Client: The target is the methyltransferase YdaC from Bacillaceae.

Target sequence: MLGKFVGKVMATENKTLNEWTIEQLKVRQGDHILEVGYGPGYSMEYLVNHYQNIQIDGIDISKAMKDEATRRLKTQVEKGQVRLVISDISEADLRRNSYQRVLAVNTYTLWQDKQASLENIYRALQPGGKIAITMQPRQEDARLHKTKQFGRQIRTNMRMSGFRQIKIRYKEISPAQVVCVTATKPK

Starting minibinder sequence: MKMTFEELVKESKEEMEEFAKEGDLLLLIQYYYDMVDFMKDGKEANQSKEDIEKFAEIFIDFVKEKFG

Predicted complex (target, then binder):
Amino acid sequence: MLGKFVGKVMATENKTLNEWTIEQLKVRQGDHILEVGYGPGYSMEYLVNHYQNIQIDGIDISKAMKDEATRRLKTQVEKGQVRLVISDISEADLRRNSYQRVLAVNTYTLWQDKQASLENIYRALQPGGKIAITMQPRQEDARLHKTKQFGRQIRTNMRMSGFRQIKIRYKEISPAQVVCVTATKPK
Amino acid sequence: MKMTFEELVKESKEEMEEFAKEGDLLLLIQYYYDMVDFMKDGKEANQSKEDIEKFAEIFIDFVKEKFG
């Protein structure tokens, strides 16, 4: 009983998180996009349904997530619009200056080496390209302080890696306040 | 493409104002140490010892103004 109710609430919150993150990232028609920690593929599904001529690469450490995302996005994977890779972002072999946009939703805390991951993403972004990282803390009573701490930490790490024009945004999404940090690779 | 000290101070003041508006003195102090680390070791952000010391004075004056 409780698990089914929690599952329904979490599915609704994931949709809102994904859409809000994409909105903050200012995705454009024709963008080449990287998603770090794509999970079951909901953000990619939203992207392919709302933007034309986009290309999406996804990196996740989970084979189960790759299998689920492949089923969800079968057509796009078959035609090469979506490419799904099992890898750790800190070690992924990414072409330099390839992406206009990078997003990560609720996966930042799982990165084992946050600086190496951000440096790899920085190299992979085109000059002027943008990243968005969104995090929702899980514990209600500490959520406001944890959300601000995530925002500060993400900004610090982005700044250390060379990102500029760093902006922190908050949104109230039950059960916890969510943070999204966006930044730009200098031209 | 090195950040100049002037640019860094301008950005820092804007961010420090956000902490002051919310009364978050502890986070403001943590922010200061994060910025000193950035000025020492950040990508293309290295500042002279003299400028880092000047930033400390700017920070102290800001804290006195907003929390003193």

Consultant: All structures and outcomes here are computed predictions rather than measurements, and real binding may differ.

Client: Does the binder gain or lose affinity with E to D at position 15?

Consultant: It loses predicted affinity. The binder's E15, in helix 1, lies against target R155 and forms a salt bridge with target R159. With D15, no reliable binding pose emerges. Aspartate keeps the charge but is one carbon shorter, so reach probably matters. The starting design remains the parent.

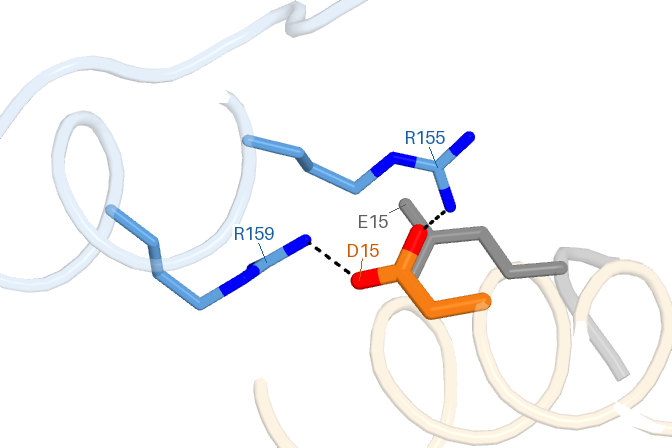
E to D at position 15 beside target R155 and R159, with the old side chain gray, the new one orange and target residues blue. Dashes in these pictures mark polar contacts in a single prediction; only those that persist from model to model count as bonds in the text.

Client: If the binder carries Q to W at position 30, does binding get stronger?

Consultant: No, it is expected to weaken, so the parent stays. The binder's Q30, in helix 2, rests against target R152, whereas the W30 design cannot be placed with confidence. The bulky ring may fit poorly beside that arginine.

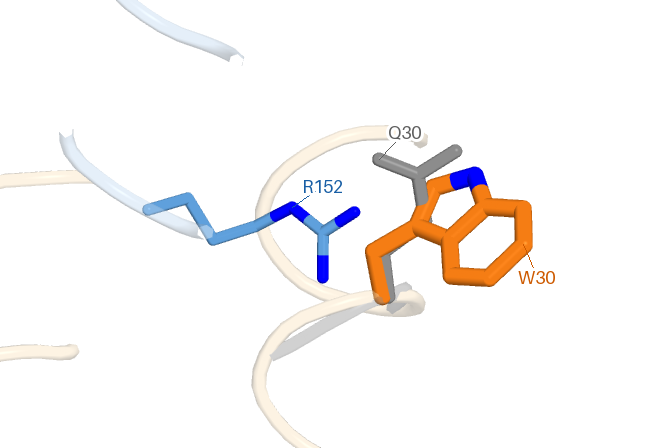
Q to W at position 30 near target R152, with the variant laid onto the parent's pose.

Client: Does binding get worse or better with F to E at position 19 and D to N at position 41?

Consultant: Far better, the predictions say, and this design becomes the parent. In binder helix 1, F19 only grazes target R155, while E19 lies against target R152 and forms salt bridges with both arginines. Binder position 41, in helix 2, just brushes target M160 either way. Elsewhere, binder E7 gains a salt bridge with target R164, and binder L27 meets R152. Pairing an acid with two positive side chains is the likeliest explanation, though this design doesn't separate the replacements.

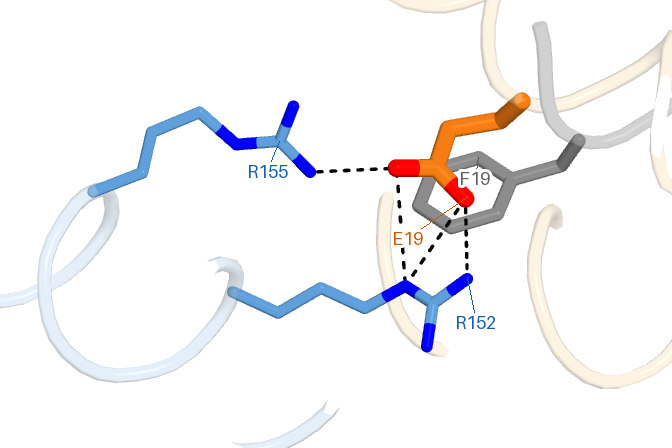
F to E at position 19, with target R152 and R155.

Client: Is a design with A to G at position 45 a stronger or a weaker candidate?

Consultant: Stronger, as modelled, and it becomes the parent. This binder loop position has no lasting target contact with either residue, so the contacts don't explain the gain. Glycine may let the loop bend more comfortably.

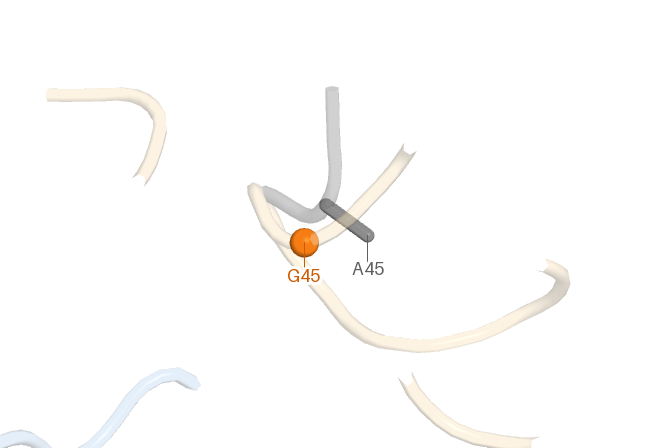
A to G at position 45, with no target residue close enough to draw.

Client: Explain whether E to D at position 7 gains or loses affinity.

Consultant: Neither; predicted affinity is about the same, and the parent keeps E7. In this parent, the helix 1 glutamate no longer holds a steady salt bridge with target R164, and D7 has no regular partner either. That bridge seems dispensable.

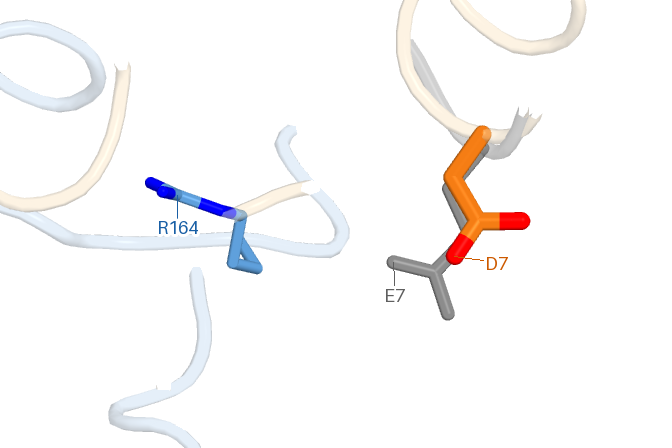
E to D at position 7, with target R164.

Client: With M to L at position 35 and E to D at position 44, does binding get stronger?

Consultant: No, it is expected to stay about the same, and neither replacement is kept. In binder helix 2, L35 sits against target R159 as M35 does, plausibly because both can cover the arginine's hydrocarbon stem. In the binder's loop, E44 has no stable contact and D44 only skims target Y122.

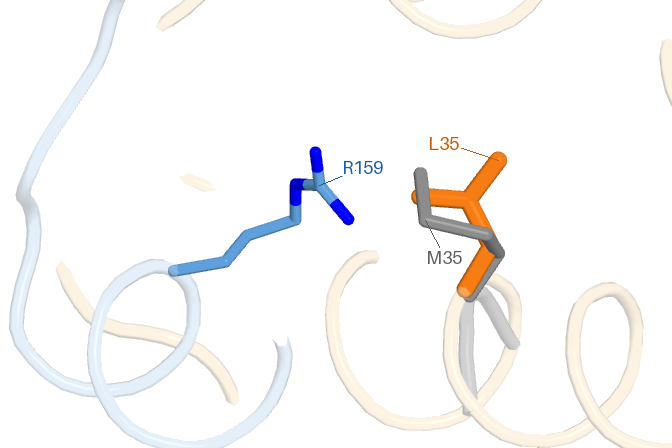
M to L at position 35, with target R159.

Client: Is binding worse or better with D to Q at position 34 and K to A at position 43?

Consultant: Worse, by prediction, so the parent stands. In binder helix 2, Q34 preserves D34's hydrogen bond and packing with target T156. In the binder's loop, A43 keeps the backbone hydrogen bond to target M160 and the contact with S161, but lacks K43's contacts with target Y122 and G162. Binder D37 also loses touch with M160. Removing the long lysine side chain may be the cost, but either replacement could contribute.

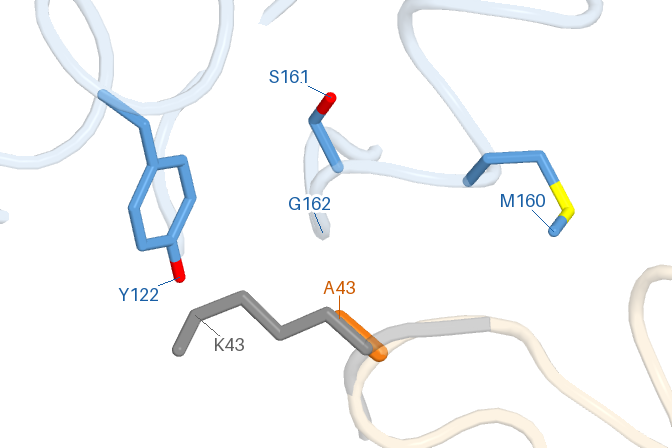
K to A at position 43, with target Y122, M160, S161 and G162.

Client: Does E to L at position 19 make a stronger or a weaker candidate?

Consultant: Far weaker, it seems from the prediction, and the parent is unchanged. Leucine cannot form the salt bridges that binder E19 makes with target R152 and R155, which may be why this design finds no convincing pose.

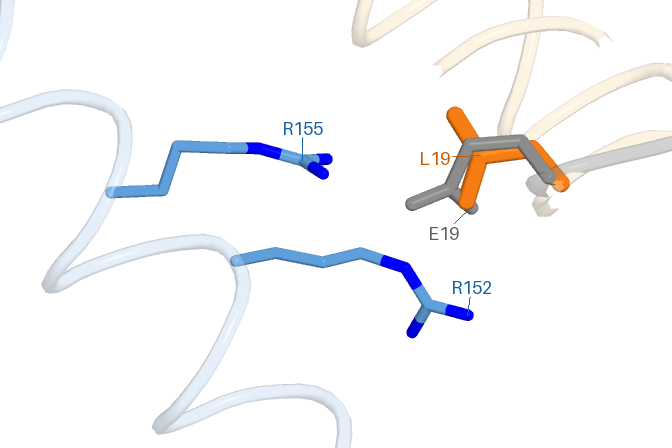
E to L at position 19 near target R152 and R155, with the variant laid onto the parent's pose.

Client: Is affinity gained or lost with F to E at position 38 and E to D at position 44?

Consultant: Predicted affinity falls sharply, and both replacements are dropped. The binder's F38, in helix 2, presses against target R159 and M160, while its loop residue E44 has no steady partner. The new design has no dependable pose. Losing the ring's nonpolar packing is the likelier cause, since D44 also appears in a design that matches the parent, but that is an inference.

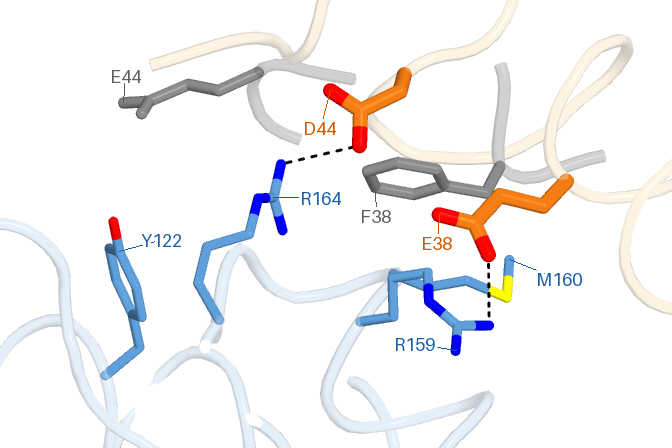
F to E at position 38 and E to D at position 44, with target Y122, R159, M160 and R164.

Client: If the binder carries M to V at position 35, does it bind more strongly?

Consultant: No, binding is predicted to weaken greatly, so M35 stays. It lies against target R159, which binder V35 hardly reaches. Since leucine is tolerated, the position seems to need length as well as nonpolar character. Valine's branching next to the backbone may also suit this stretch of helix poorly.

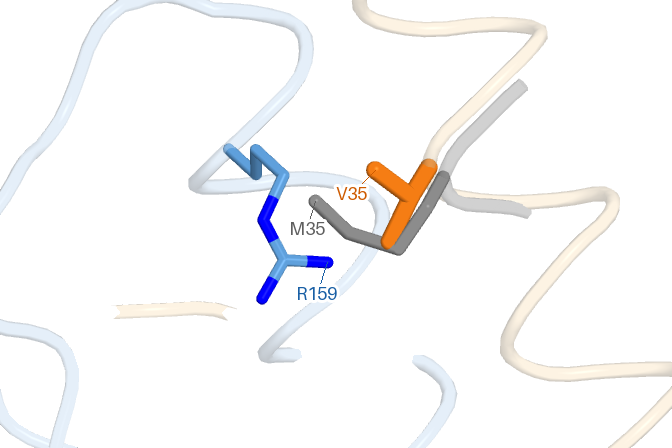
M to V at position 35, with target R159.

Client: Can you tell me whether binding gets worse or better with E to K at position 15 and E to D at position 19?

Consultant: Far worse, as computed, and the parent keeps both glutamates. Their salt bridges with target R152, R155 and R159 disappear, the binder adopts a different pose, and neither K15 nor D19 holds a lasting contact. Lysine may be repelled by the arginines and aspartate may fall short of them, but their shares can't be separated.

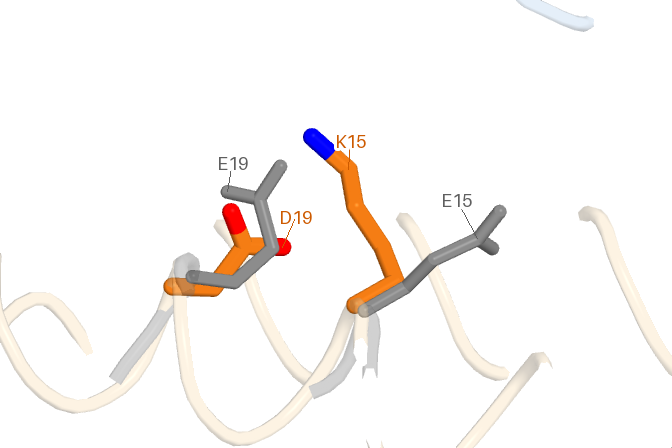
E to K at position 15 and E to D at position 19, with the parent laid onto the new pose and no target residue close enough to draw.

Client: Is the design with E to Y at position 19 a stronger or a weaker candidate?

Consultant: Weaker, as modelled, so it isn't carried forward. Binder Y19 still lies against target R152 and hydrogen bonds to R155, but E19's salt bridges are gone. Binder E18 and E22 pick up bridges with R155 and R152, respectively. Meanwhile, binder L27 and Y31 lose their packing against those arginines, and binder D34 loses its hydrogen bond to target T156. The new polar contacts seem to compensate only partly.

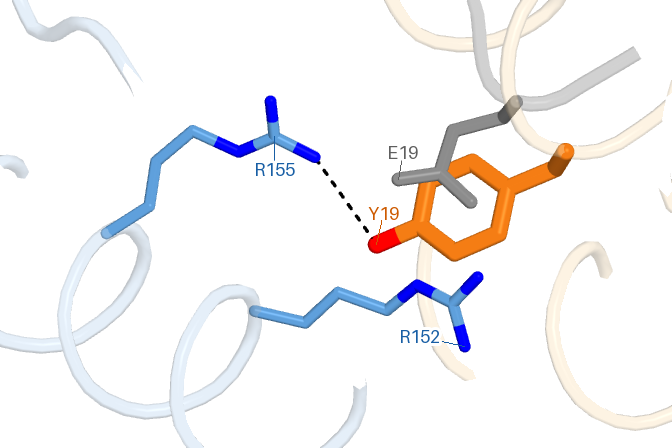
E to Y at position 19, with target R152 and R155.

Client: Explain whether L to V at position 27 gains or loses affinity.

Consultant: It gains predicted affinity, and this design becomes the parent. In binder helix 2, both L27 and V27 rest against target R152, so the contacts don't account for the difference. The smaller side chain may simply fit better there.

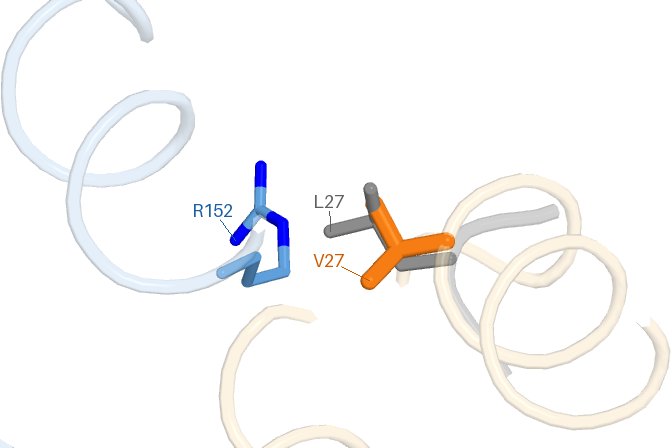
L to V at position 27, with target R152.

Client: If the binder carries E to I at position 19, does binding get stronger?

Consultant: No, it is expected to be much weaker, and the parent stays. Binder I19 still touches target R152, but the salt bridges to R152 and R155 are lost. Binder Y31 also leaves R155, and binder D37 leaves target M160. Packing alone apparently cannot stand in for the charge.

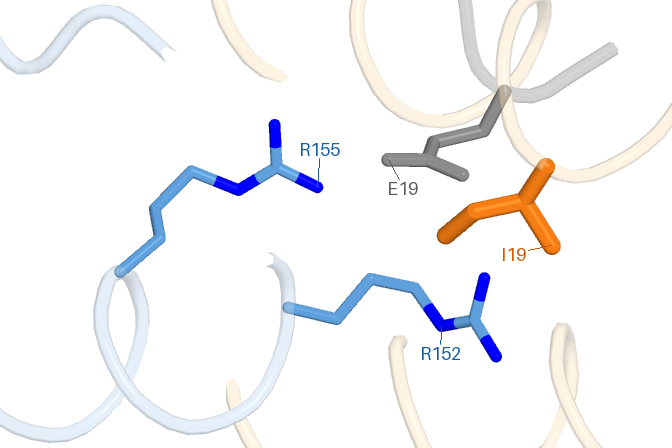
E to I at position 19, with target R152 and R155.

Client: Does binding get worse or better with F to E at position 38 alone?

Consultant: Far worse, by prediction, so the parent keeps F38. Its ring covers target R159 and M160, and with E38 no trustworthy pose appears. This replacement is therefore damaging even without the one at position 44. Despite the nearby arginine, the spot seems to want a large nonpolar surface rather than an acid.

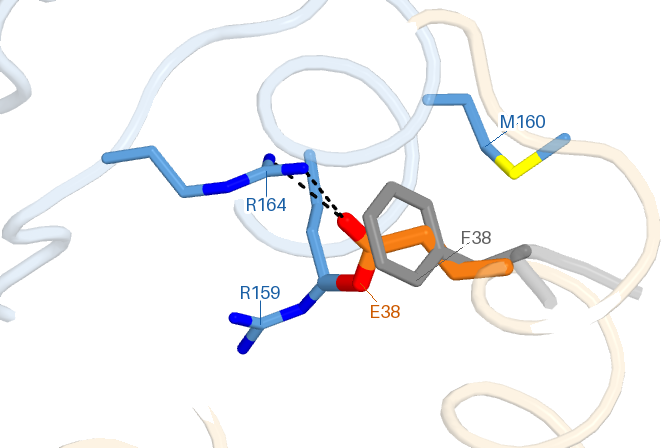
F to E at position 38, with target R159, M160 and R164.

Client: Which design ranks best overall?

Consultant: The one combining F to E at position 19, L to V at position 27, D to N at position 41 and A to G at position 45. It is predicted to bind far better than the start, with a confidently modelled interface.

Its sequence: MKMTFEELVKESKEEMEEEAKEGDLLVLIQYYYDMVDFMKNGKEGNQSKEDIEKFAEIFIDFVKEKFG

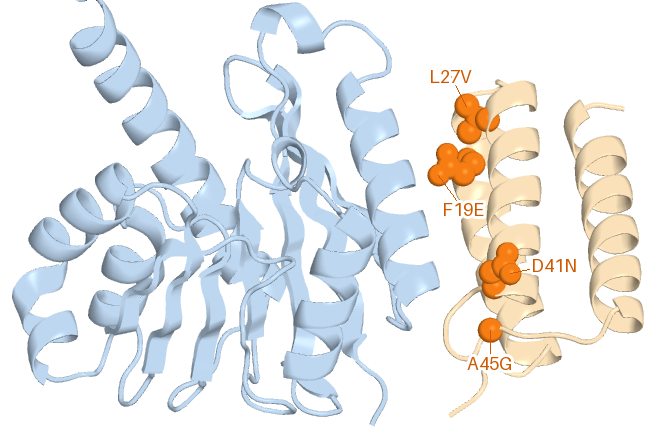
The whole final complex, with the target pale blue, the binder pale orange and side chains that differ from the start as orange spheres.

Client: What does this target want from a binder?

Consultant: The predictions favor glutamates on binder helix 1 facing the target's positively charged helix: E19 with R152 and R155, and E15 with R159. Binder E22 also pairs with target K148, though no replacement tests it.

On binder helix 2, they favor nonpolar packing: phenylalanine at 38 against target R159 and M160, methionine or leucine at 35 against R159, and valine over leucine at 27 against R152. Binder Y31, D34 and D37 add contacts with target R155, T156 and M160, respectively. Keeping D34 together with the binder's loop residue K43, which reaches target Y122 and M160 through G162, is favored, as is glycine at 45.

They disfavor shortening the acid at 15, nonpolar or aromatic residues at 19, tryptophan at 30, valine at 35, glutamate at 38, and lysine at 15 combined with aspartate at 19. This arginine-rich surface seems to reward acids that reach its charged tips, together with nonpolar side chains that cover the stems.